# Editing a minibinder against a PB1 domain-containing protein

The target was a PB1 domain-containing protein from Percomorphaceae, and the sequence used may represent a single domain of it.

Target sequence: MHTAGMLASNGSIMDLDSELVKIKAHYRGDMLIADLAATVNFVELREEVRKMCSVAKQQPITLKWIDDEGDPCTISSQMELEEAFRIYNRTKRSGLLLHVFPSIPERPGMPCPGEDSE

The starting design was a 70-residue minibinder: SNPVVERIPARNMSKEDALEFVEFNLKFYKKEGEIREFFKQFSKDNLKFLLEVLEDPEIKRILEEILKQQ

Predicted complex (target, then binder):
């Protein structure tokens, strides 16, 4: 049952993954948009975003977003993803906008420590 | 397991969407060197488009310098 995603009690096996979340990933001046299962966890999300952006599997990526107070935030754990989804669902936005940064690990609230910044 | 992915380069966005996109990204960067590194990631065609639509003279100078380094 693809319209409702309902679990049918009449003996049919149904896909329980009926809701989607629209992920908008900004990478290198492109916006990449895909619908993912709303049940996606952080590890799955990071790997799907890596695939969307065609980033090498061994290349680390950092995911960042802006919360509803206008503050830049990093998503680096399941707990932080759940907070981002909670805010996203509350704000009725058309998708969760993520900024994808390859290679250099960064800490939230710190300037980029790359050689170009020093 | 591979969702359908739509790709929208900055040069194919509306002017309003492209400006919002740039303004949003610039919230992460305060220093000129950081801003320059952000824009170095863009393709040449995307940089040319942004140069036509942005109004901030300091940002435009940075874009022009990056394009000259191509």
């Amino acid at each position: 049952m693809h319209t409702a995603g309902m679990l049918a009690s009449n003996g049919s096996i149904m896909d329980l993954d009926s809701e989607l979340v629209k992920i908008k990933a900004h990478y290198r001046g492109d916006m990449l948009i895909a619908d993912l299962a709303a049940t996606v966890n952080f590890v799955e999300l990071r790997e799907e975003v890596r695939k969307m952006c065609s980033v090498a599997k061994q290349q680390p990526i950092t995911l960042k977003w802006i919360d509803d107070e206008g503050d830049p935030c990093t998503i680096s754990s399941q707990m932080e993803l759940e907070e981002a989804f909670r805010i996203y669902n509350r704000t009725k936005r058309s998708g969760l906008l993520l900024h994808v940064f390859p290679s250099i690990p960064e800490r939230p609230g710190m300037p980029c420590p790359g050689e170009d910044s020093e | 397991s591979n969702p359908v992915v739509e790709r929208i380069p900055a040069r194919n966005m509306s002017k309003e969407d492209a400006l919002e996109f740039v303004e949003f990204n610039l919230k992460f960067y305060k220093k000129e060197g950081e801003i320059r590194e952000f824009f170095k990631q863009f393709s040449k065609d995307n940089l040319k488009f942004l140069l036509e639509v942005l109004e901030d003279p300091e940002i435009k100078r940075i874009l022009e310098e990056i394009l000259k380094q191509q």

Every structure and every effect on binding described here came from computation, not from experiment.

In the starting model, a short binder strand paired with a target strand, with binder E6 and I8 making backbone hydrogen bonds to target I33 and M31. Between them, binder R7 formed a salt bridge with target D30. The binder's first helix covered the neighbouring strands: its F21 lay against target H26, G29 and M31, while its F24 and F28 met the surface around target I66 and H99. Farther along, binder Q41, F42 and N46 reached the target loop at R28 and G29.

Each variant was made from the best design so far, called the current lead, and compared with it.

1. When K to R at position 27, K to R at position 31 and Q to N at position 41 were applied together, binding was predicted to strengthen. In the binder's first helix, K27 had rested on target I66, whereas R27 only grazed target G70. Loop position 31 had no stable partner before or after, and loop residue N41 lacked the contact Q41 had made with target R28. These contacts did not explain the gain, and no single edit could be credited. All three were carried forward.

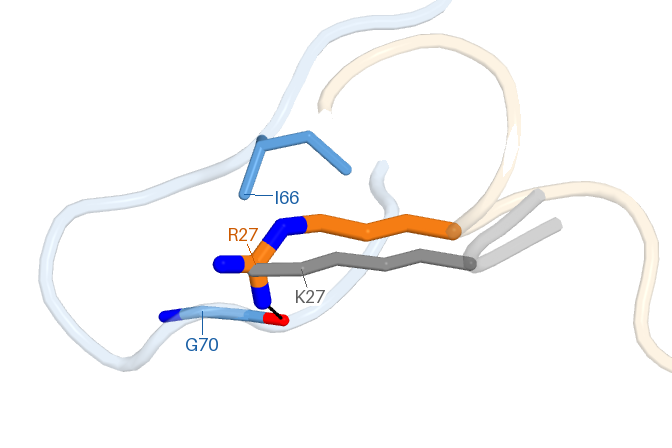
K to R at position 27 is shown with the old side chain in gray, the new one in orange, and target I66 and G70 in blue. Each close-up shows one of several predicted models, with close polar atoms joined by dashes; some don't hold up in repeat predictions, and the text doesn't count them.

2. The edit E to D at position 6 amounted to a predicted downgrade to binding. Binder E6 had paired through its backbone with target I33, but the variant could not be placed reliably on the target. Aspartate keeps the charge yet is generally less suited to strands, which may have unsettled the pairing. The current lead kept E6.

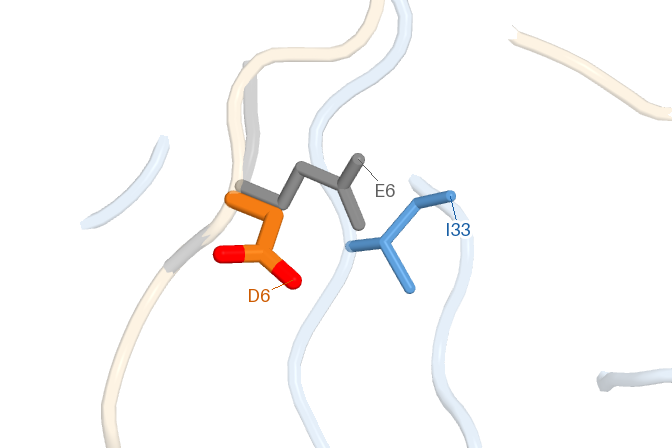
E to D at position 6 is shown beside target I33.

3. Once A to M at position 10 was in the sequence, predicted affinity was much higher. In the loop after the binder's strand, A10 had made a backbone hydrogen bond with target G29, and M10 packed against that glycine instead. The first helix also adjusted: binder F24 gained target P72, N25 moved its packing from target H99 to F101, and binder F28 left target I66. The flexible, nonpolar methionine may have covered the target loop better, though the helix changes could also have contributed. This variant became the current lead.

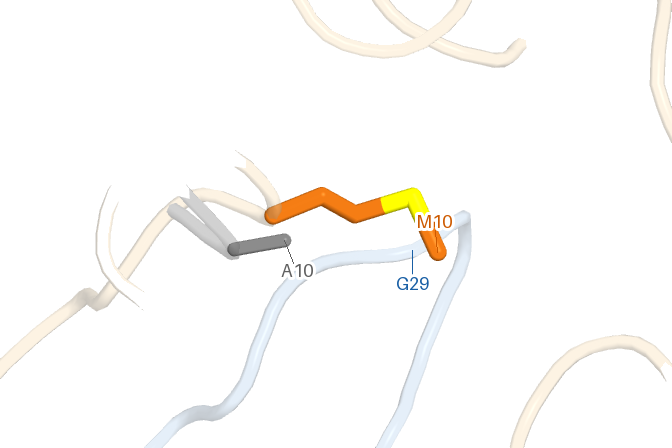
A to M at position 10 is shown beside target G29.

4. Introduced into the binder together, V to L at position 5, R to W at position 7 and Y to H at position 29 severely compromised modelled affinity. Loop residue V5 had touched target L32 and M52, whereas L5 lay against target A34 and D35 and bonded to the backbone of target I33. Binder W7 still met target D30 and L32 but could not form the salt bridge. In a later loop, H29 sat more fully on target F101 than Y29 had. The missing charge pair was a plausible cause, although the edits were not separated here. None was kept.

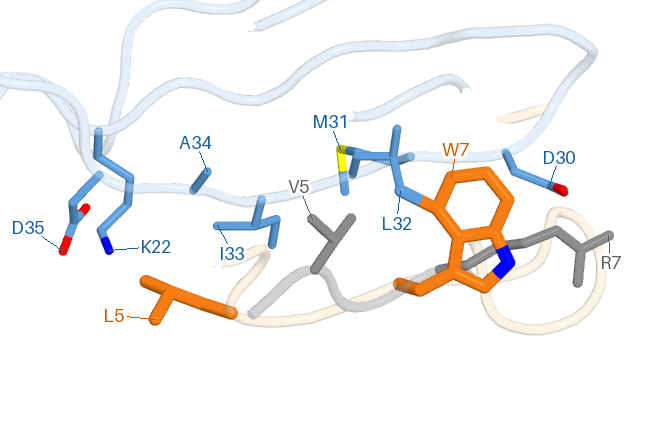
V to L at position 5 and R to W at position 7 are shown along target D30 to D35, with the old binder laid onto the new pose.

5. The variant with F to I at position 24 showed poorer predicted binding. From the first helix, the F24 ring had spanned target I66, P72, H99 and F101, and isoleucine reached only I66 and H99 of that patch. Nonpolar character alone seemed insufficient where a broad, flat ring had fitted. F24 stayed.

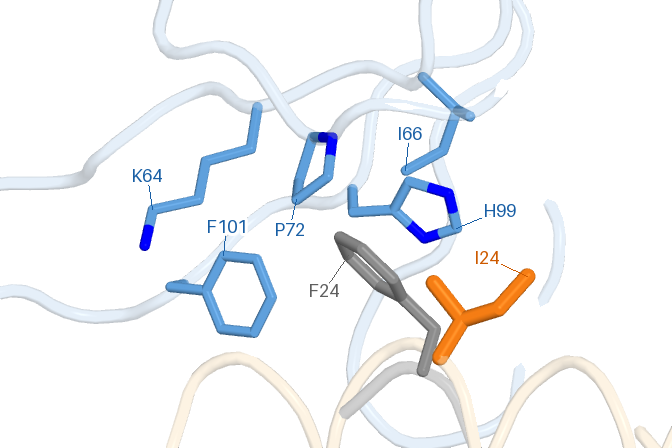
F to I at position 24 is shown with target K64, I66, P72, H99 and F101.

6. When P to G at position 9 was applied, the computed hold on the target weakened sharply. Binder P9, just past the strand, had only brushed target D30, and the variant had no dependable placement. So light a contact hardly explained the loss. Proline restricts the backbone while glycine frees it, so P9 may have held the loop in a useful shape. The edit was dropped.

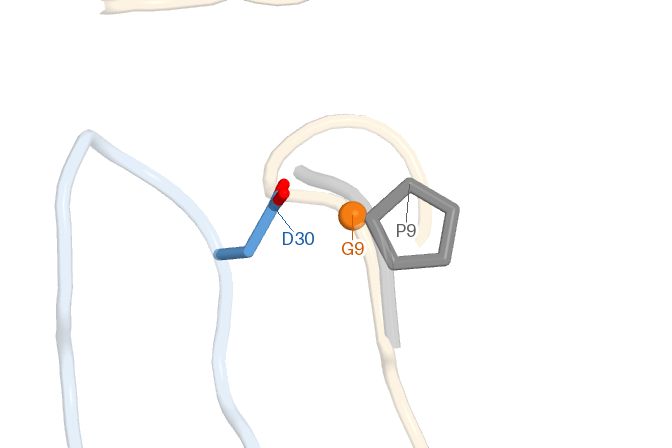
P to G at position 9 is shown near target D30.

7. The change from R to Q at position 27 counted as neutral for predicted binding. Both side chains only skimmed target P72 from the first helix, suggesting that a positive charge mattered little at this edge of the interface. The current lead retained R27.

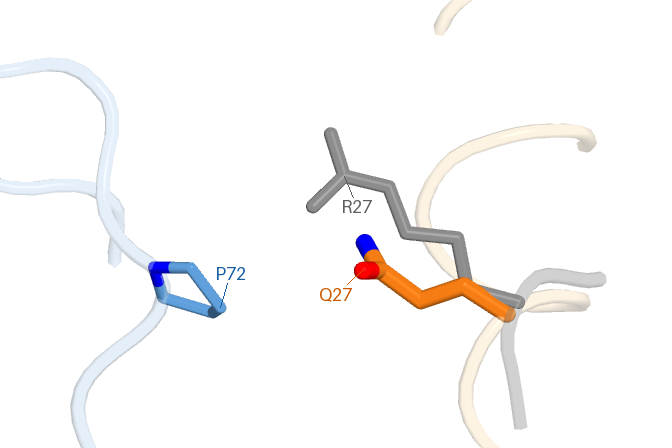
R to Q at position 27 is shown near target P72.

8. With R to E at position 7 in the sequence, expected affinity was far lower. This strand position still touched target L32, but the salt bridge to target D30 gave way to negative charges lying close together. Replacing attraction with repulsion probably caused the loss, consistent with the tryptophan-bearing variant that also lacked the bridge. R7 was retained.

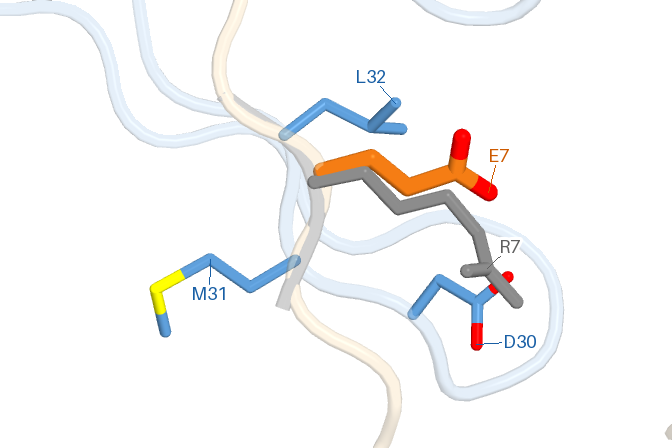
R to E at position 7 is shown with target D30, M31 and L32.

9. Introduced into the binder's second helix, E to D at position 37 conserved predicted affinity. E37 had reached target M110, while the shorter aspartate found no lasting partner. That contact, outside the main site, apparently contributed little. The current lead was unchanged.

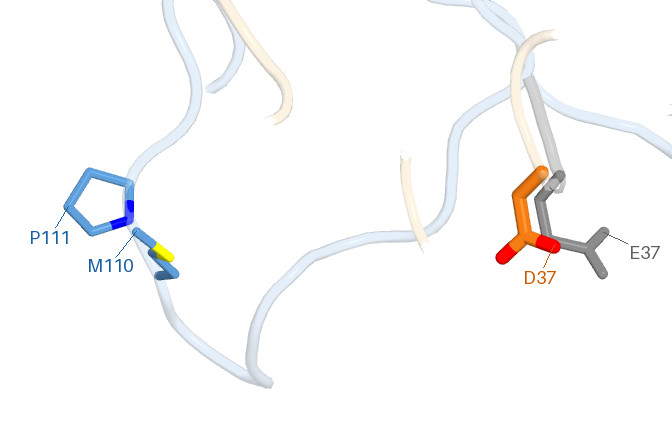
E to D at position 37 is shown with target M110 and P111.

10. The variant with F to T at position 24 showed much poorer binding in the model. Where the ring had covered target I66, P72, H99 and F101, threonine scarcely reached I66. Packing of binder R7 on target D30 and binder M13 on target H26 also disappeared. Threonine is smaller and more polar than isoleucine, and its larger penalty suggested that this patch rewarded broad nonpolar coverage. The edit was discarded.

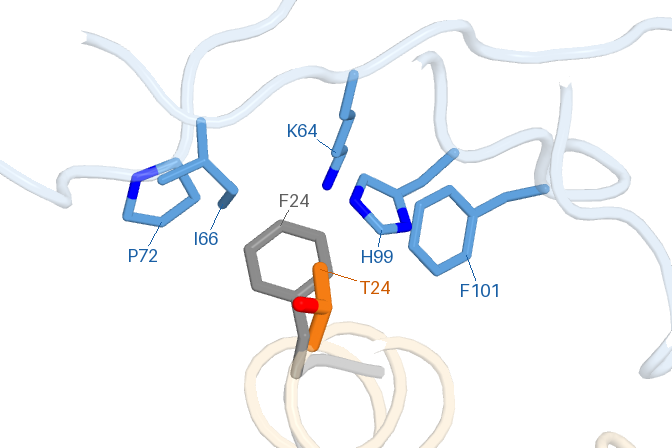
F to T at position 24 is shown with target K64, I66, P72, H99 and F101.

11. When E to M at position 6, P to N at position 9 and F to Y at position 24 were applied, binding was predicted to weaken greatly. No trustworthy arrangement emerged, so the fate of the strand pairing at target I33 and the ring packing around target I66 was unclear. Losing proline may have loosened the loop, or tyrosine's hydroxyl may have fitted poorly, but the effects could not be separated. None of the edits went forward.

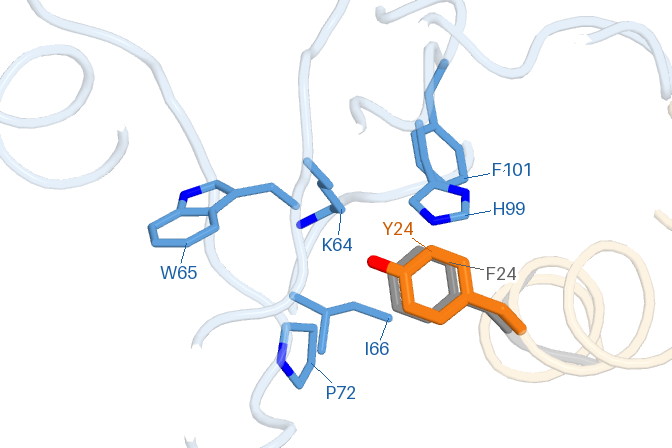
F to Y at position 24 is shown near target I66, P72, H99 and F101, with the variant laid onto the earlier design's pose.

12. The edit F to K at position 21 amounted to a large upgrade to predicted binding. In the first helix, F21 had lain against target H26 and G29. K21 kept target H26 and extended across target M31, L97 and H99, while binder M13 lost its contact with target H26. No salt bridge appeared for the lysine, so the benefit may have come from its flexible hydrocarbon stem following a surface that the rigid ring could not. This variant became the current lead.

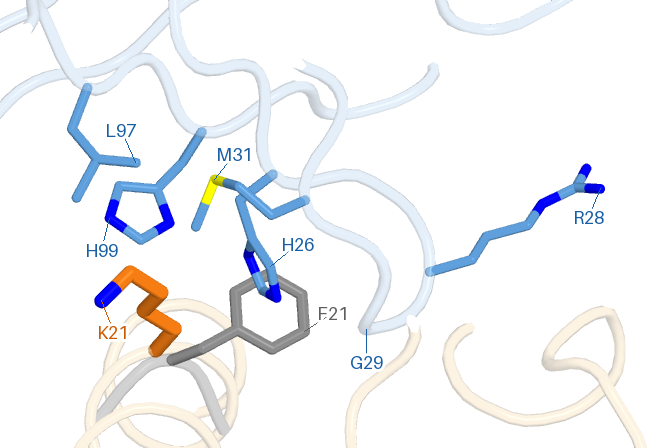
F to K at position 21 is shown with target H26, G29, M31, L97 and H99.

13. Once E to Q at position 6 was in place, computed affinity was essentially unchanged. Q6 made the same backbone hydrogen bond with target I33 as E6, an interaction that does not require a charged side chain. The current lead kept E6.

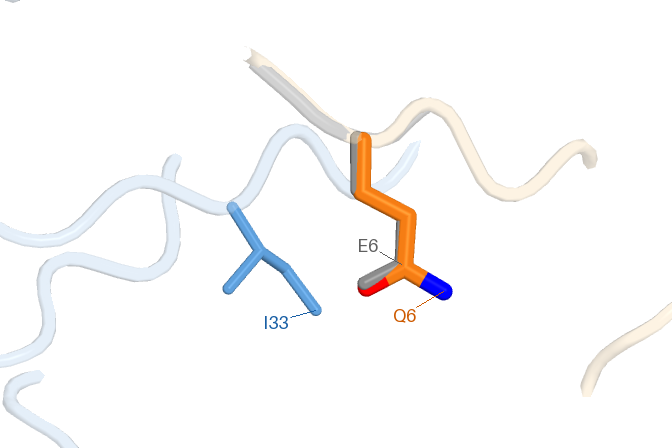
E to Q at position 6 is shown beside target I33.

14. Introduced into the binder, M to K at position 10 badly compromised predicted affinity. K10 still lay against target G29 and added a backbone hydrogen bond to it, but the binder shifted. Its D17 gained a salt bridge with target K24 and packing on target M31, and its M13 returned to target H26. Meanwhile, binder K21 lost target M31, L97 and H99. The new interactions apparently did not repay that lost packing, and M10 stayed.

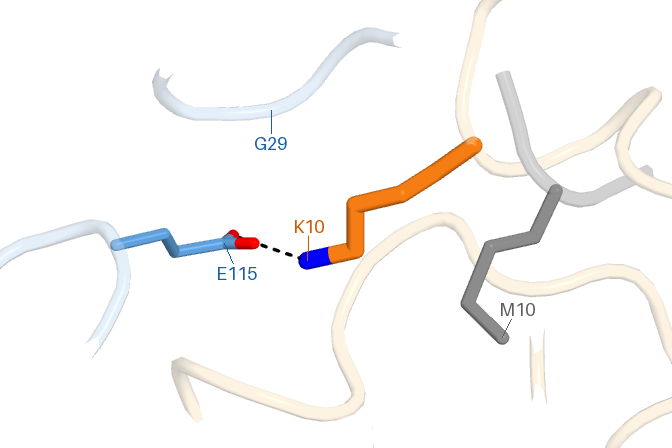
M to K at position 10 is shown with target G29 and E115.

15. The variant with E to R at position 6 showed about the same modelled binding. The backbone bond to target I33 survived the charge reversal. Reversing the charge next door at position 7 had been costly, probably because that side chain had a charged partner and this one did not. The edit was not adopted.

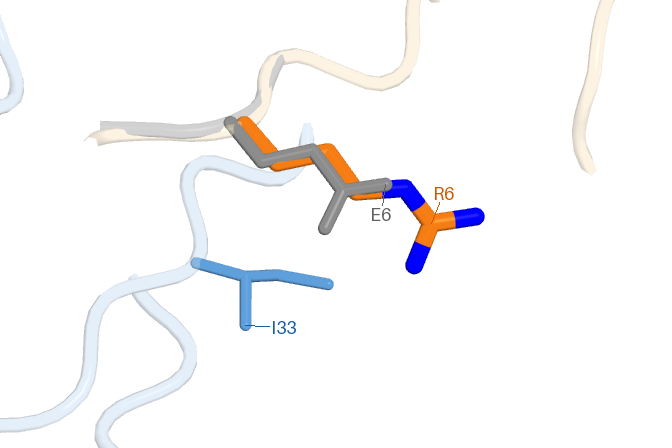
E to R at position 6 is shown beside target I33.

16. When F to I at position 28 was applied, predicted binding weakened substantially. Near the end of the first helix, F28 had rested on target K64 and F101, whereas I28 made no persistent contact. The binder moved, its K21 losing target L97 and H99 and its N25 losing target F101. A new salt bridge from binder E20 to target R93 and a hydrogen bond from binder K21 to target H26 did not compensate. The ring seemed to help seat the helix, and it was retained.

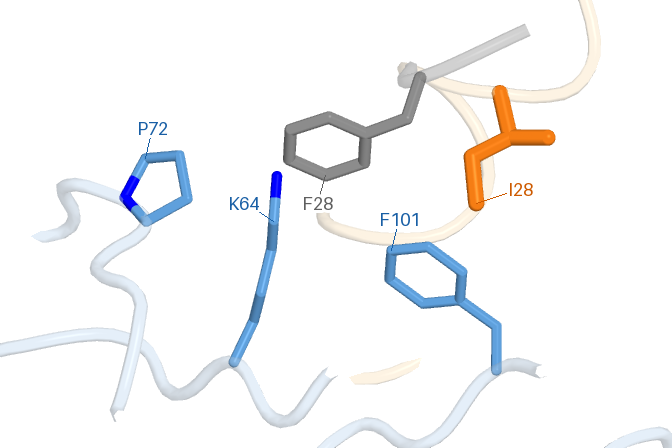
F to I at position 28 is shown with target K64, P72 and F101.

17. Taken together, M to A at position 10, K to F at position 21 and N to L at position 41 were a major downgrade to expected binding. In the current lead, M10 had touched target G29, K21 the patch around target L97, and N41 target R28. The variant's placement was too uncertain to describe new contacts. Undoing two earlier gains probably contributed, while the role of L41 remained unknown. The current lead stood.

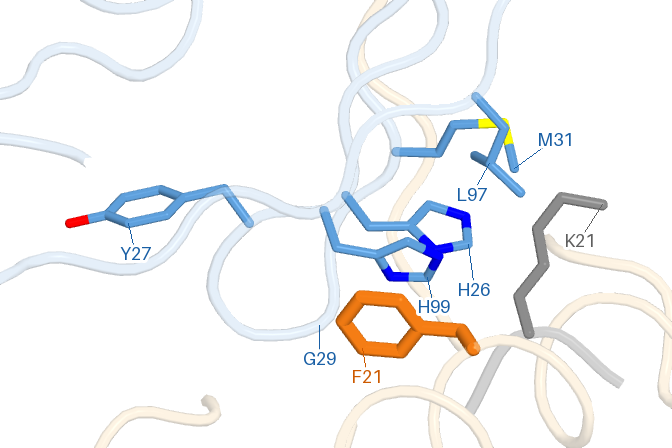
K to F at position 21 is shown with target H26, G29, M31, L97 and H99.

18. Once E to I at position 6, R to V at position 7 and N to Y at position 46 were in the sequence, predicted affinity was much lower. The model settled on no reliable complex. Position 6 had bonded to target I33 through its backbone, which isoleucine could in principle still do. Valine, however, could not replace the salt bridge to target D30, and bulky tyrosine may have disrupted the hydrogen bonds from N46, in the third helix, to target D30 and the backbone of target R28. No edit could be blamed alone, and none was kept.

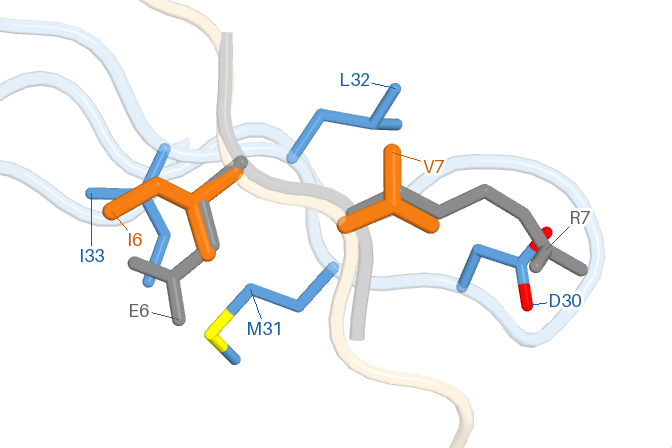
R to V at position 7 and E to I at position 6 are shown along target D30 to I33.

19. The variant with E to F at position 6 showed roughly unchanged binding in the prediction. F6 preserved the backbone hydrogen bond and also laid its side chain against target I33. The added contact brought no evident benefit, so the current lead kept E6.

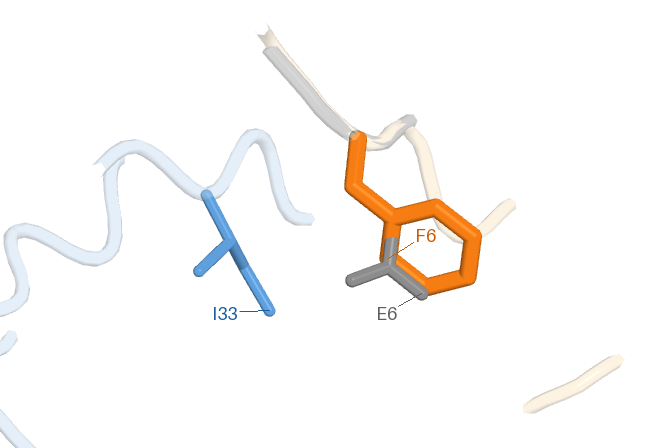
E to F at position 6 is shown beside target I33.

The best design overall was variant 12: SNPVVERIPMRNMSKEDALEKVEFNLRFYKREGEIREFFKNFSKDNLKFLLEVLEDPEIKRILEEILKQQ

It carried A to M at position 10, F to K at position 21, K to R at positions 27 and 31, and Q to N at position 41. Its predicted binding was far better than that of the starting design, and its interface was modelled with confidence.

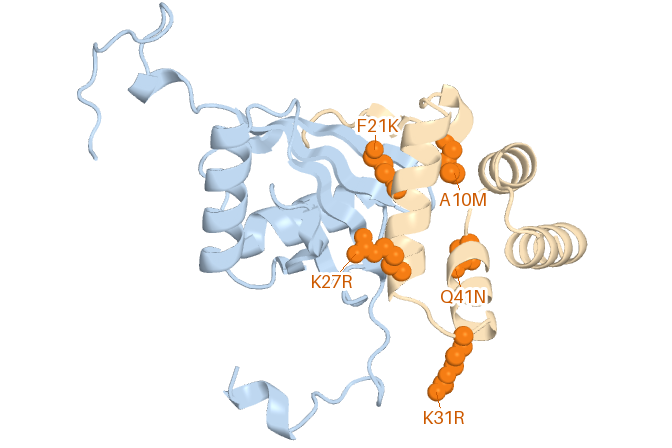
The final complex is shown with the target in pale blue, the binder in pale orange, and side chains that differ from the start as orange spheres.

Against this target, the predictions favored a binder strand paired through its backbone with target M31 and I33, with arginine at position 7 facing target D30. Binder position 6 accepted glutamate, glutamine, arginine or phenylalanine, but fared worse with aspartate. The following loop did best with proline at position 9 and methionine at position 10, against target G29. Binder N46 added hydrogen bonds nearby, although its contribution was never tested alone.

Along the first helix, the predictions favored a long, flexible lysine at position 21, reaching target M31, L97 and H99, and phenylalanines at positions 24 and 28, covering the surface around target K64, I66 and F101. They disfavored an acid at position 7, glycine at 9, lysine at 10, and smaller branched side chains in place of either ring. Even new salt bridges did not rescue predicted binding when the binder shifted and this helix lost part of its packing.